Fitting a minibinder to a DUF357 protein

The surface covered by this binder is mostly helical, with aromatic and aliphatic side chains lying among polar ones and with loops from both ends of the chain alongside. It belongs to a DUF357 domain-containing protein from Nanoarchaeota.

The target sequence is: MDINIEELLYYLNREYDKLNKIFSDIRFFNRNIEDYVRSYYNDFLYFYDRKEYIKAFELENYIWGIIDILLNLKLIEVKEEYKKWFKLFI

The 70-residue minibinder starts as: MKDFKKYLEEAKEFAKEEAEKIKNDPEALKAFLEKILTDEYYSLLYAGLIAQYLMEYLNEEEREELARYI

Here is the predicted structure of the unmutated complex.
């Protein structure tokens, strides 16, 4: 699959900043869920730092899906100001 | 060859359709939530998008019911 790297980086970097802020403050109520989600967040940072941007993009979308579920089911807490980011944008 | 924006929009359309099917099938909905929270899906992009659309489709009462089962 050939992908325009500039478009990919636009989307990737926008969400990278948001995820870093959320994960600096996020509170999980279940340790197994926390370990699961944080392992994906660490993988995301690893691939981003190594410039494996397609994999990083896939991981950030997966992470967003998971934390969206967790927030909507009241299984995590985040800063009130970050809740605005949990609307699906088309 | 597709540009990335078109690729992403097509993935979103697919995920929206799948989320509607899953939302309307209570067994599929519970299975999807259990799997994404405990095990890895084959396609990380599509599973992530499906999850986000699913959360848009649920009302507060439905979310409270699901939280009791999860």
């Amino acid at each position: 699959m050939d992908i325009n790297i500039e478009e990919l980086l636009y989307y990737l970097n926008r969400e990278y900043d948001k995820l870093n802020k959320i994960f600096s403050d996020i509170r999980f109520f279940n340790r197994n869920i926390e370990d699961y989600v944080r392992s994906y967040y660490n993988d995301f940072l690893y691939f981003y730092d190594r410039k494996e941007y397609i994999k990083a993009f896939e991981l950030e979308n997966y992470i967003w899906g998971i934390i969206d579920i967790l927030l909507n089911l009241k299984l995590i807490e985040v800063k009130e100001e970050y809740k605005k980011w949990f609307k699906l944008f088309i | 060859m597709k540009d990335f924006k078109k690729y992403l929009e097509e993935a979103k359309e697919f995920a929206k359709e799948e989320a509607e099917k899953i939302k309307n099938d209570p067994e599929a909905l519970k299975a999807f939530l259990e799997k994404i929270l405990t095990d890895e899906y084959y396609s990380l992009l599509y599973a992530g998008l499906i999850a986000q659309y699913l959360m848009e489709y649920l009302n507060e009462e439905e979310r409270e019911e699901l939280a009791r089962y999860i």

Every structure and every effect on binding described here comes from computation, not experiment. Each variant is compared with the parent sequence, the best design so far. Swaps are always in the binder, and target residues are labelled as such.

The first variant combines K2M and F4I. Loop residue K2 only grazes target D2, while F4, in helix 1, lies against target I3, E7, L8, Y11 and F57. Predicted binding is weaker, and no reliable pose emerges. Loss of the well-surrounded ring is a plausible cause, though the swaps are not separated.

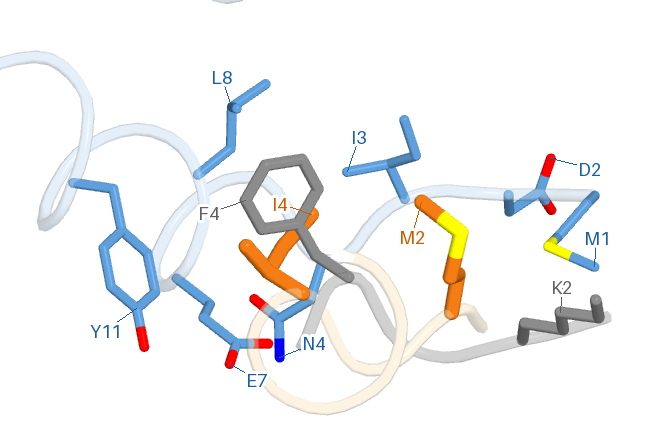
K2M and F4I near target D2, I3, E7, L8 and Y11, with old side chains gray, new ones orange and target residues blue. The close-ups each come from a single predicted structure, whose polar contacts are dashed; the text goes by what most predictions agree on, which may be fewer bonds.

Next come D39F and Y53H. Loop residue D39 makes backbone hydrogen bonds with target Y36 and Y62, and Y53, in helix 3, touches target L88. Predicted affinity is far lower. The binder cannot be placed confidently, so either a disturbed loop or lost packing could be responsible.

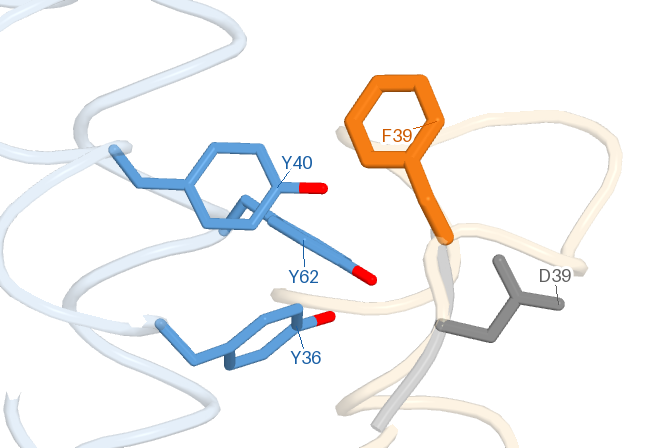
D39F, laid onto the parent's pose, beside target Y36, Y40 and Y62.

E64D shortens a helix 4 residue that has no consistent target contact. Predicted binding is essentially unchanged, and the swap is not kept. D64 forms a salt bridge with target K74, but packing on target D2 and L88 is lost elsewhere, perhaps offsetting it.

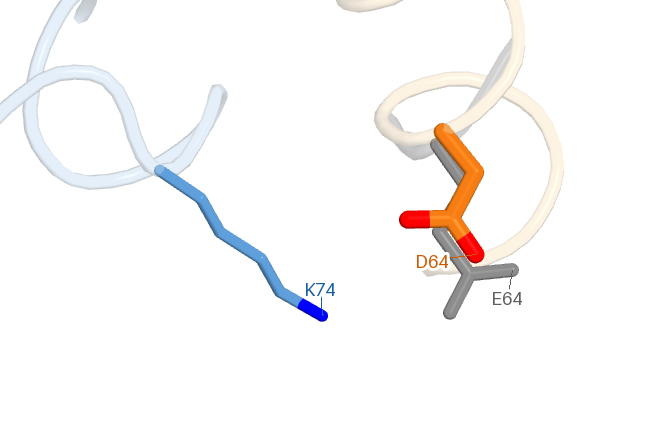
E64D beside target K74.

In helix 2, L37D replaces a leucine resting on target I69 and L70. The variant is far inferior by the score and has no dependable pose. A carboxylate is costly to strip of water, and these hydrocarbon neighbors probably offer nothing in return.

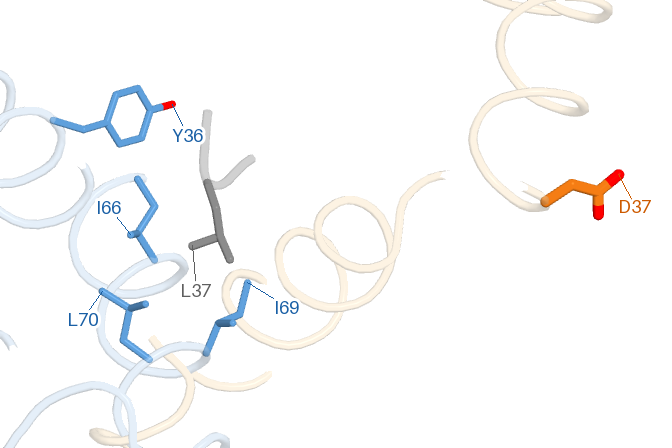
L37D, laid onto the parent's pose, near target I66, I69 and L70.

L44I arrives with R63K. In helix 3, L44 contacts target E58, L59 and Y62; in helix 4, R63 lies on target N72 and L73. Predicted affinity is higher, and this becomes the parent sequence. I44 keeps the same partners, neighboring L45 gains contact with target E58, and K63 hydrogen-bonds to target N72. Either adjusted packing or the new bond may account for the gain.

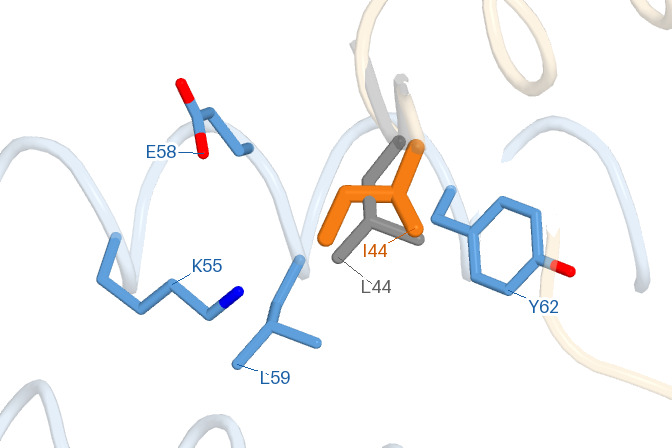
L44I among target K55, E58, L59 and Y62.

D3E lengthens an acidic loop residue close to the similarly charged target E7. Predicted binding weakens. The like charges remain close, and binder E40 loses its hydrogen bond to target Y40. Repulsion is possible with either acid, so the local contacts do not explain the difference.

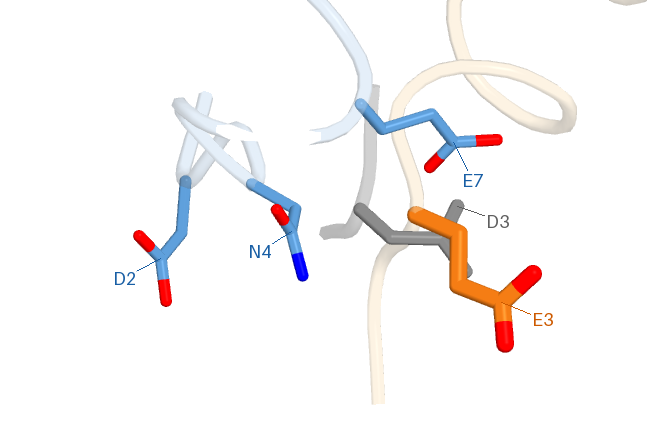
D3E near target D2, N4 and E7.

Another variant joins K2M, L8Y and Q52R. In the parent sequence, K2 pairs its backbone with that of target D2, L8 in helix 1 touches target F57 and F89, and Q52 in helix 3 touches target W64 and L88. Predicted binding is stronger, and all three swaps are carried forward.

M2 packs against target M1 and I3 and extends the backbone pairing to target N4. Y8 meets target Y11 and F57 and hydrogen-bonds to target N61. R52 lies along target W64, forms a salt bridge with target D68 and bonds to the backbone of target W85. Tyrosine and arginine can both combine packing with polar bonds, which likely suits this mixed surface, but no swap can be credited alone.

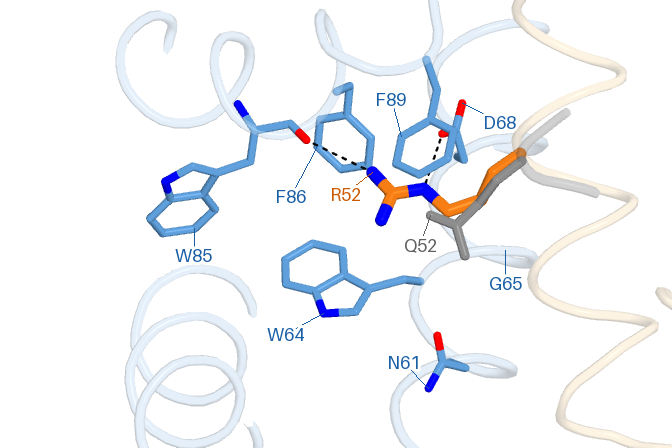
Q52R with target W64, D68, W85 and F89.

Y8M is then paired with I36L. Y8 contacts target Y11, F57 and N61, while I36, in helix 2, sits against target Y62, I66 and I69 and makes a backbone hydrogen bond with target Y36. The result is much lower predicted affinity. L36 retains those partners, but M8 keeps only target F57, and binder L37 loses target I69. The missing phenol ring or the altered branching at position 36 could each contribute.

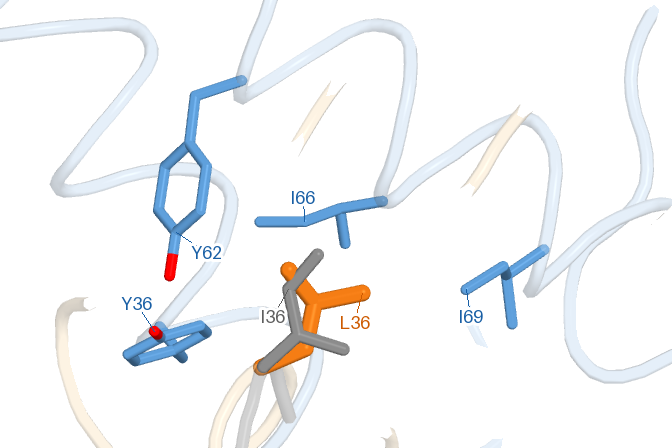
I36L against target Y36, Y62, I66 and I69.

I36F, on its own, puts a ring where isoleucine meets target Y62, I66 and I69. Predicted binding is far weaker. F36 touches only target Y62, and binder Y8 no longer packs against target N61. The larger, flatter side chain probably matches this site less well than compact isoleucine.

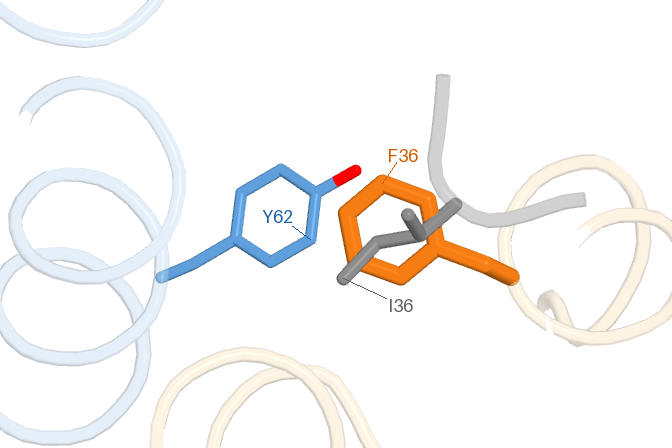
I36F beside target Y62, with the old binder laid onto the new pose.

At the binder's tip, M1S replaces a methionine touching target I3 and N4. This variant is superior by the score and becomes the parent sequence. S1 contacts target D2, while binder F4 loses a backbone hydrogen bond to target E7. A small polar residue may suit the chain end, though the contacts give no clear explanation.

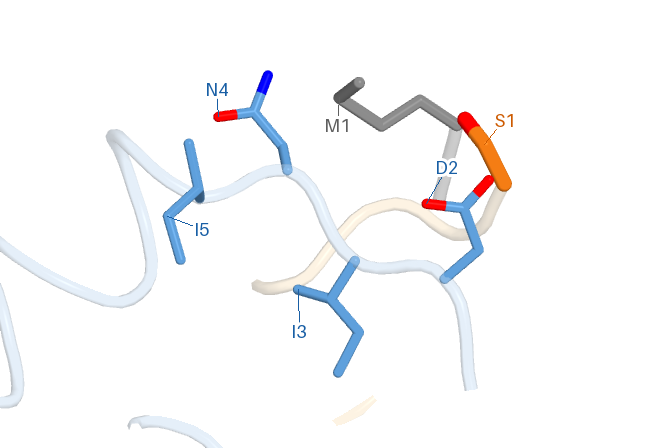
M1S near target D2, I3 and N4.

A67L enlarges a helix 4 alanine that rests on target L73. Predicted affinity is lower. L67 still touches that residue, binder L66 joins it, and binder F4 and K5 gain backbone hydrogen bonds to target E7. These additions leave the decline unexplained, a reminder that more contact need not mean a better fit.

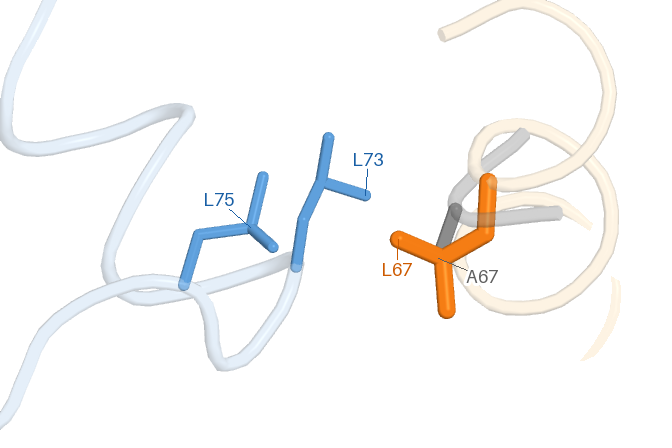
A67L beside target L73 and L75.

F4H, I36F and I44Y come together. F4 lies in the patch around target I3, L8 and F57, I36 on target Y62, I66 and I69, and I44 on target E58, L59 and Y62. By the score, the combination is inferior. H4 loses target I3, and Y44 trades target E58 for target Y40. F36 here reaches target I66 and I69, but binder L37 loses target I69 and L70. The bulkier residues may displace neighboring packing, although their effects cannot be separated.

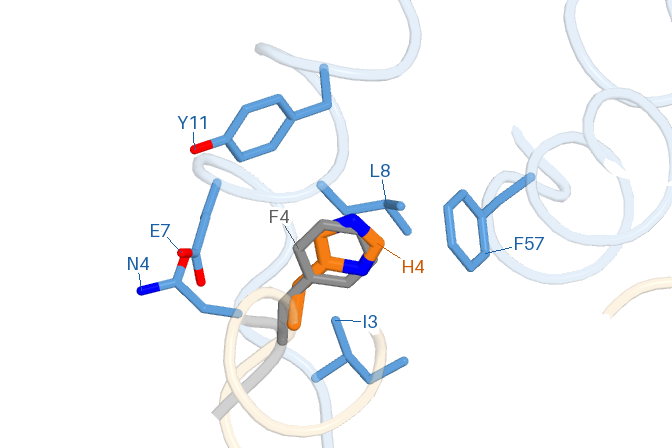
F4H among target I3, E7, L8, Y11 and F57.

I36F is also tried with Y53L, altering the isoleucine on target Y62, I66 and I69 and the tyrosine on target L88 and F89. Predicted binding is weaker than for the parent sequence. F36 keeps those packing partners, but L53 holds only target L88, and binder Y8 loses its bond to target N61. Accommodating the ring may carry a cost elsewhere, and the smaller L53 may matter too.

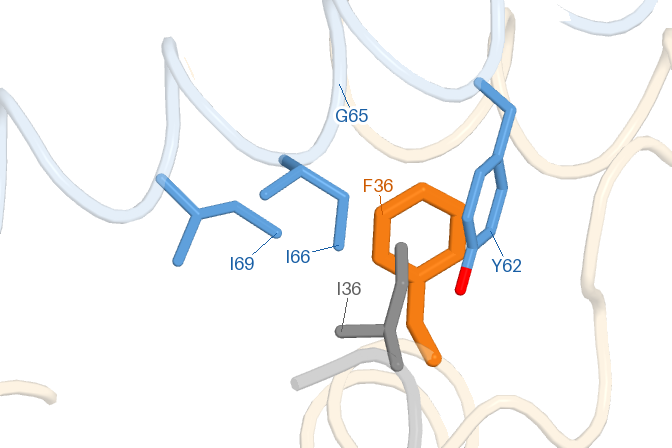
I36F with target Y62, G65, I66 and I69.

The next variant carries Y8R, K35Y and E40Y. Y8 engages target Y11, F57 and N61, K35 in helix 2 brushes target Y36, and loop residue E40 rests on target Y40. Predicted affinity is far lower. R8 bonds to the backbone of target I90, but loses target N61 and approaches the positively charged target R14. Binder Y35 finds no stable partner, and binder Y40 makes only glancing contacts. Repulsion and poorer loop packing are both plausible causes.

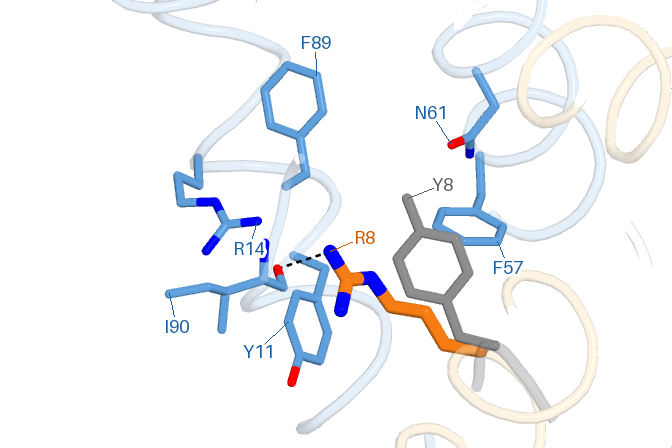
Y8R near target Y11, R14, F57, N61 and I90.

F4I and I36F exchange residue types between the site around target L8, Y11 and F57 and the site on target Y62, I66 and I69. Much weaker predicted binding follows, with no trustworthy pose. Since the binder's composition is unchanged, the placement of each shape appears to matter beyond hydrophobicity alone.

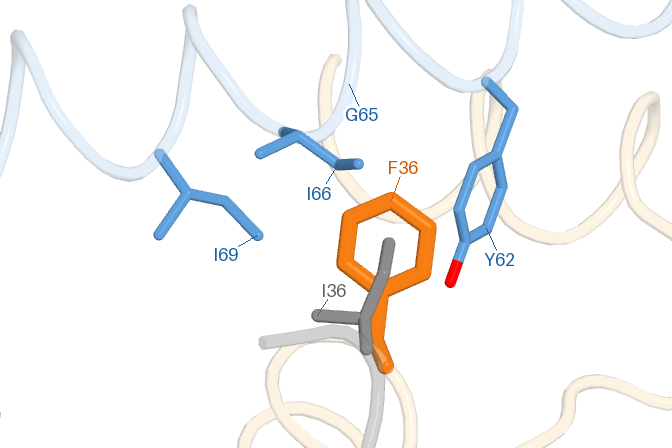
I36F near target Y62, G65, I66 and I69.

M2R changes the loop residue whose backbone pairs with target D2 and N4. The variant is inferior by the score. R2 preserves the pairing, while binder Y8 loses packing against target N61. The nonpolar neighborhood may favor methionine, but the local contacts do not settle the cause.

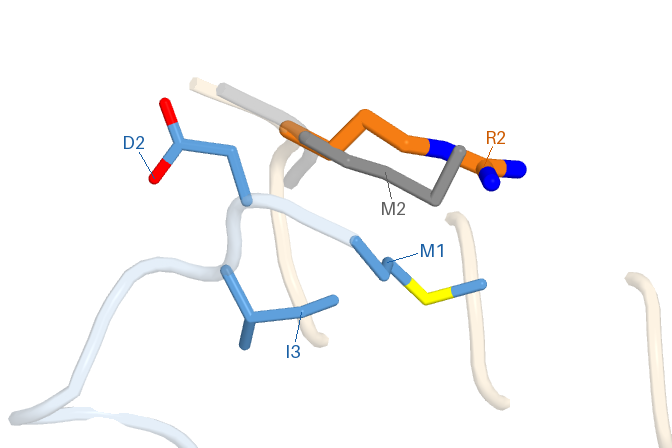
M2R beside target M1, D2 and I3.

The best design carries M1S, K2M, L8Y, L44I, Q52R and R63K. Its interface is confidently modelled, and its predicted binding is far stronger than that of the starting design.

Its sequence is: SMDFKKYYEEAKEFAKEEAEKIKNDPEALKAFLEKILTDEYYSILYAGLIARYLMEYLNEEEKEELARYI

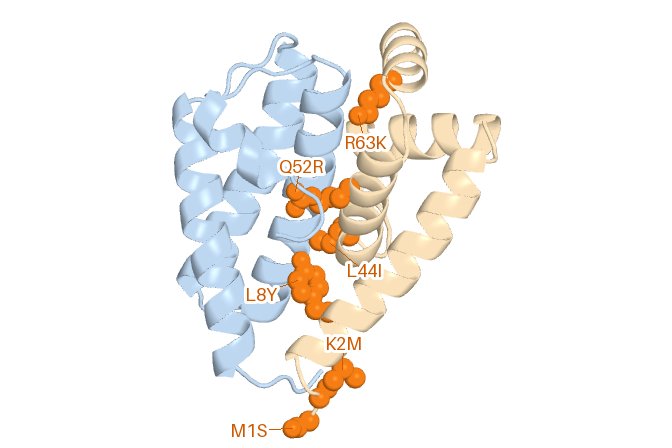
The final complex, with the target pale blue, the binder pale orange and side chains that differ from the start as orange spheres.

Against this target, the predictions favor aliphatic packing on the helix bearing target Y62, I66, I69 and L70. Single swaps support isoleucine at binder position 36 and leucine at 37, and the interface continues through I44, L45, A51 and M55. Grouped swaps give less direct support for phenylalanine at 4, tyrosine at 8 reaching target N61, arginine at 52 pairing with target D68, tyrosine at 53 on target L88 and F89, and lysine at 63 bonding to target N72.

At the edges, the predictions prefer serine at binder position 1, methionine at 2, aspartate at 3 and alanine at 67, with the D39 and E40 loop left intact. They disfavor an acid at 37, phenylalanine at 36, arginine at 2, extra bulk at 67, and combinations that replace F4 or Y8.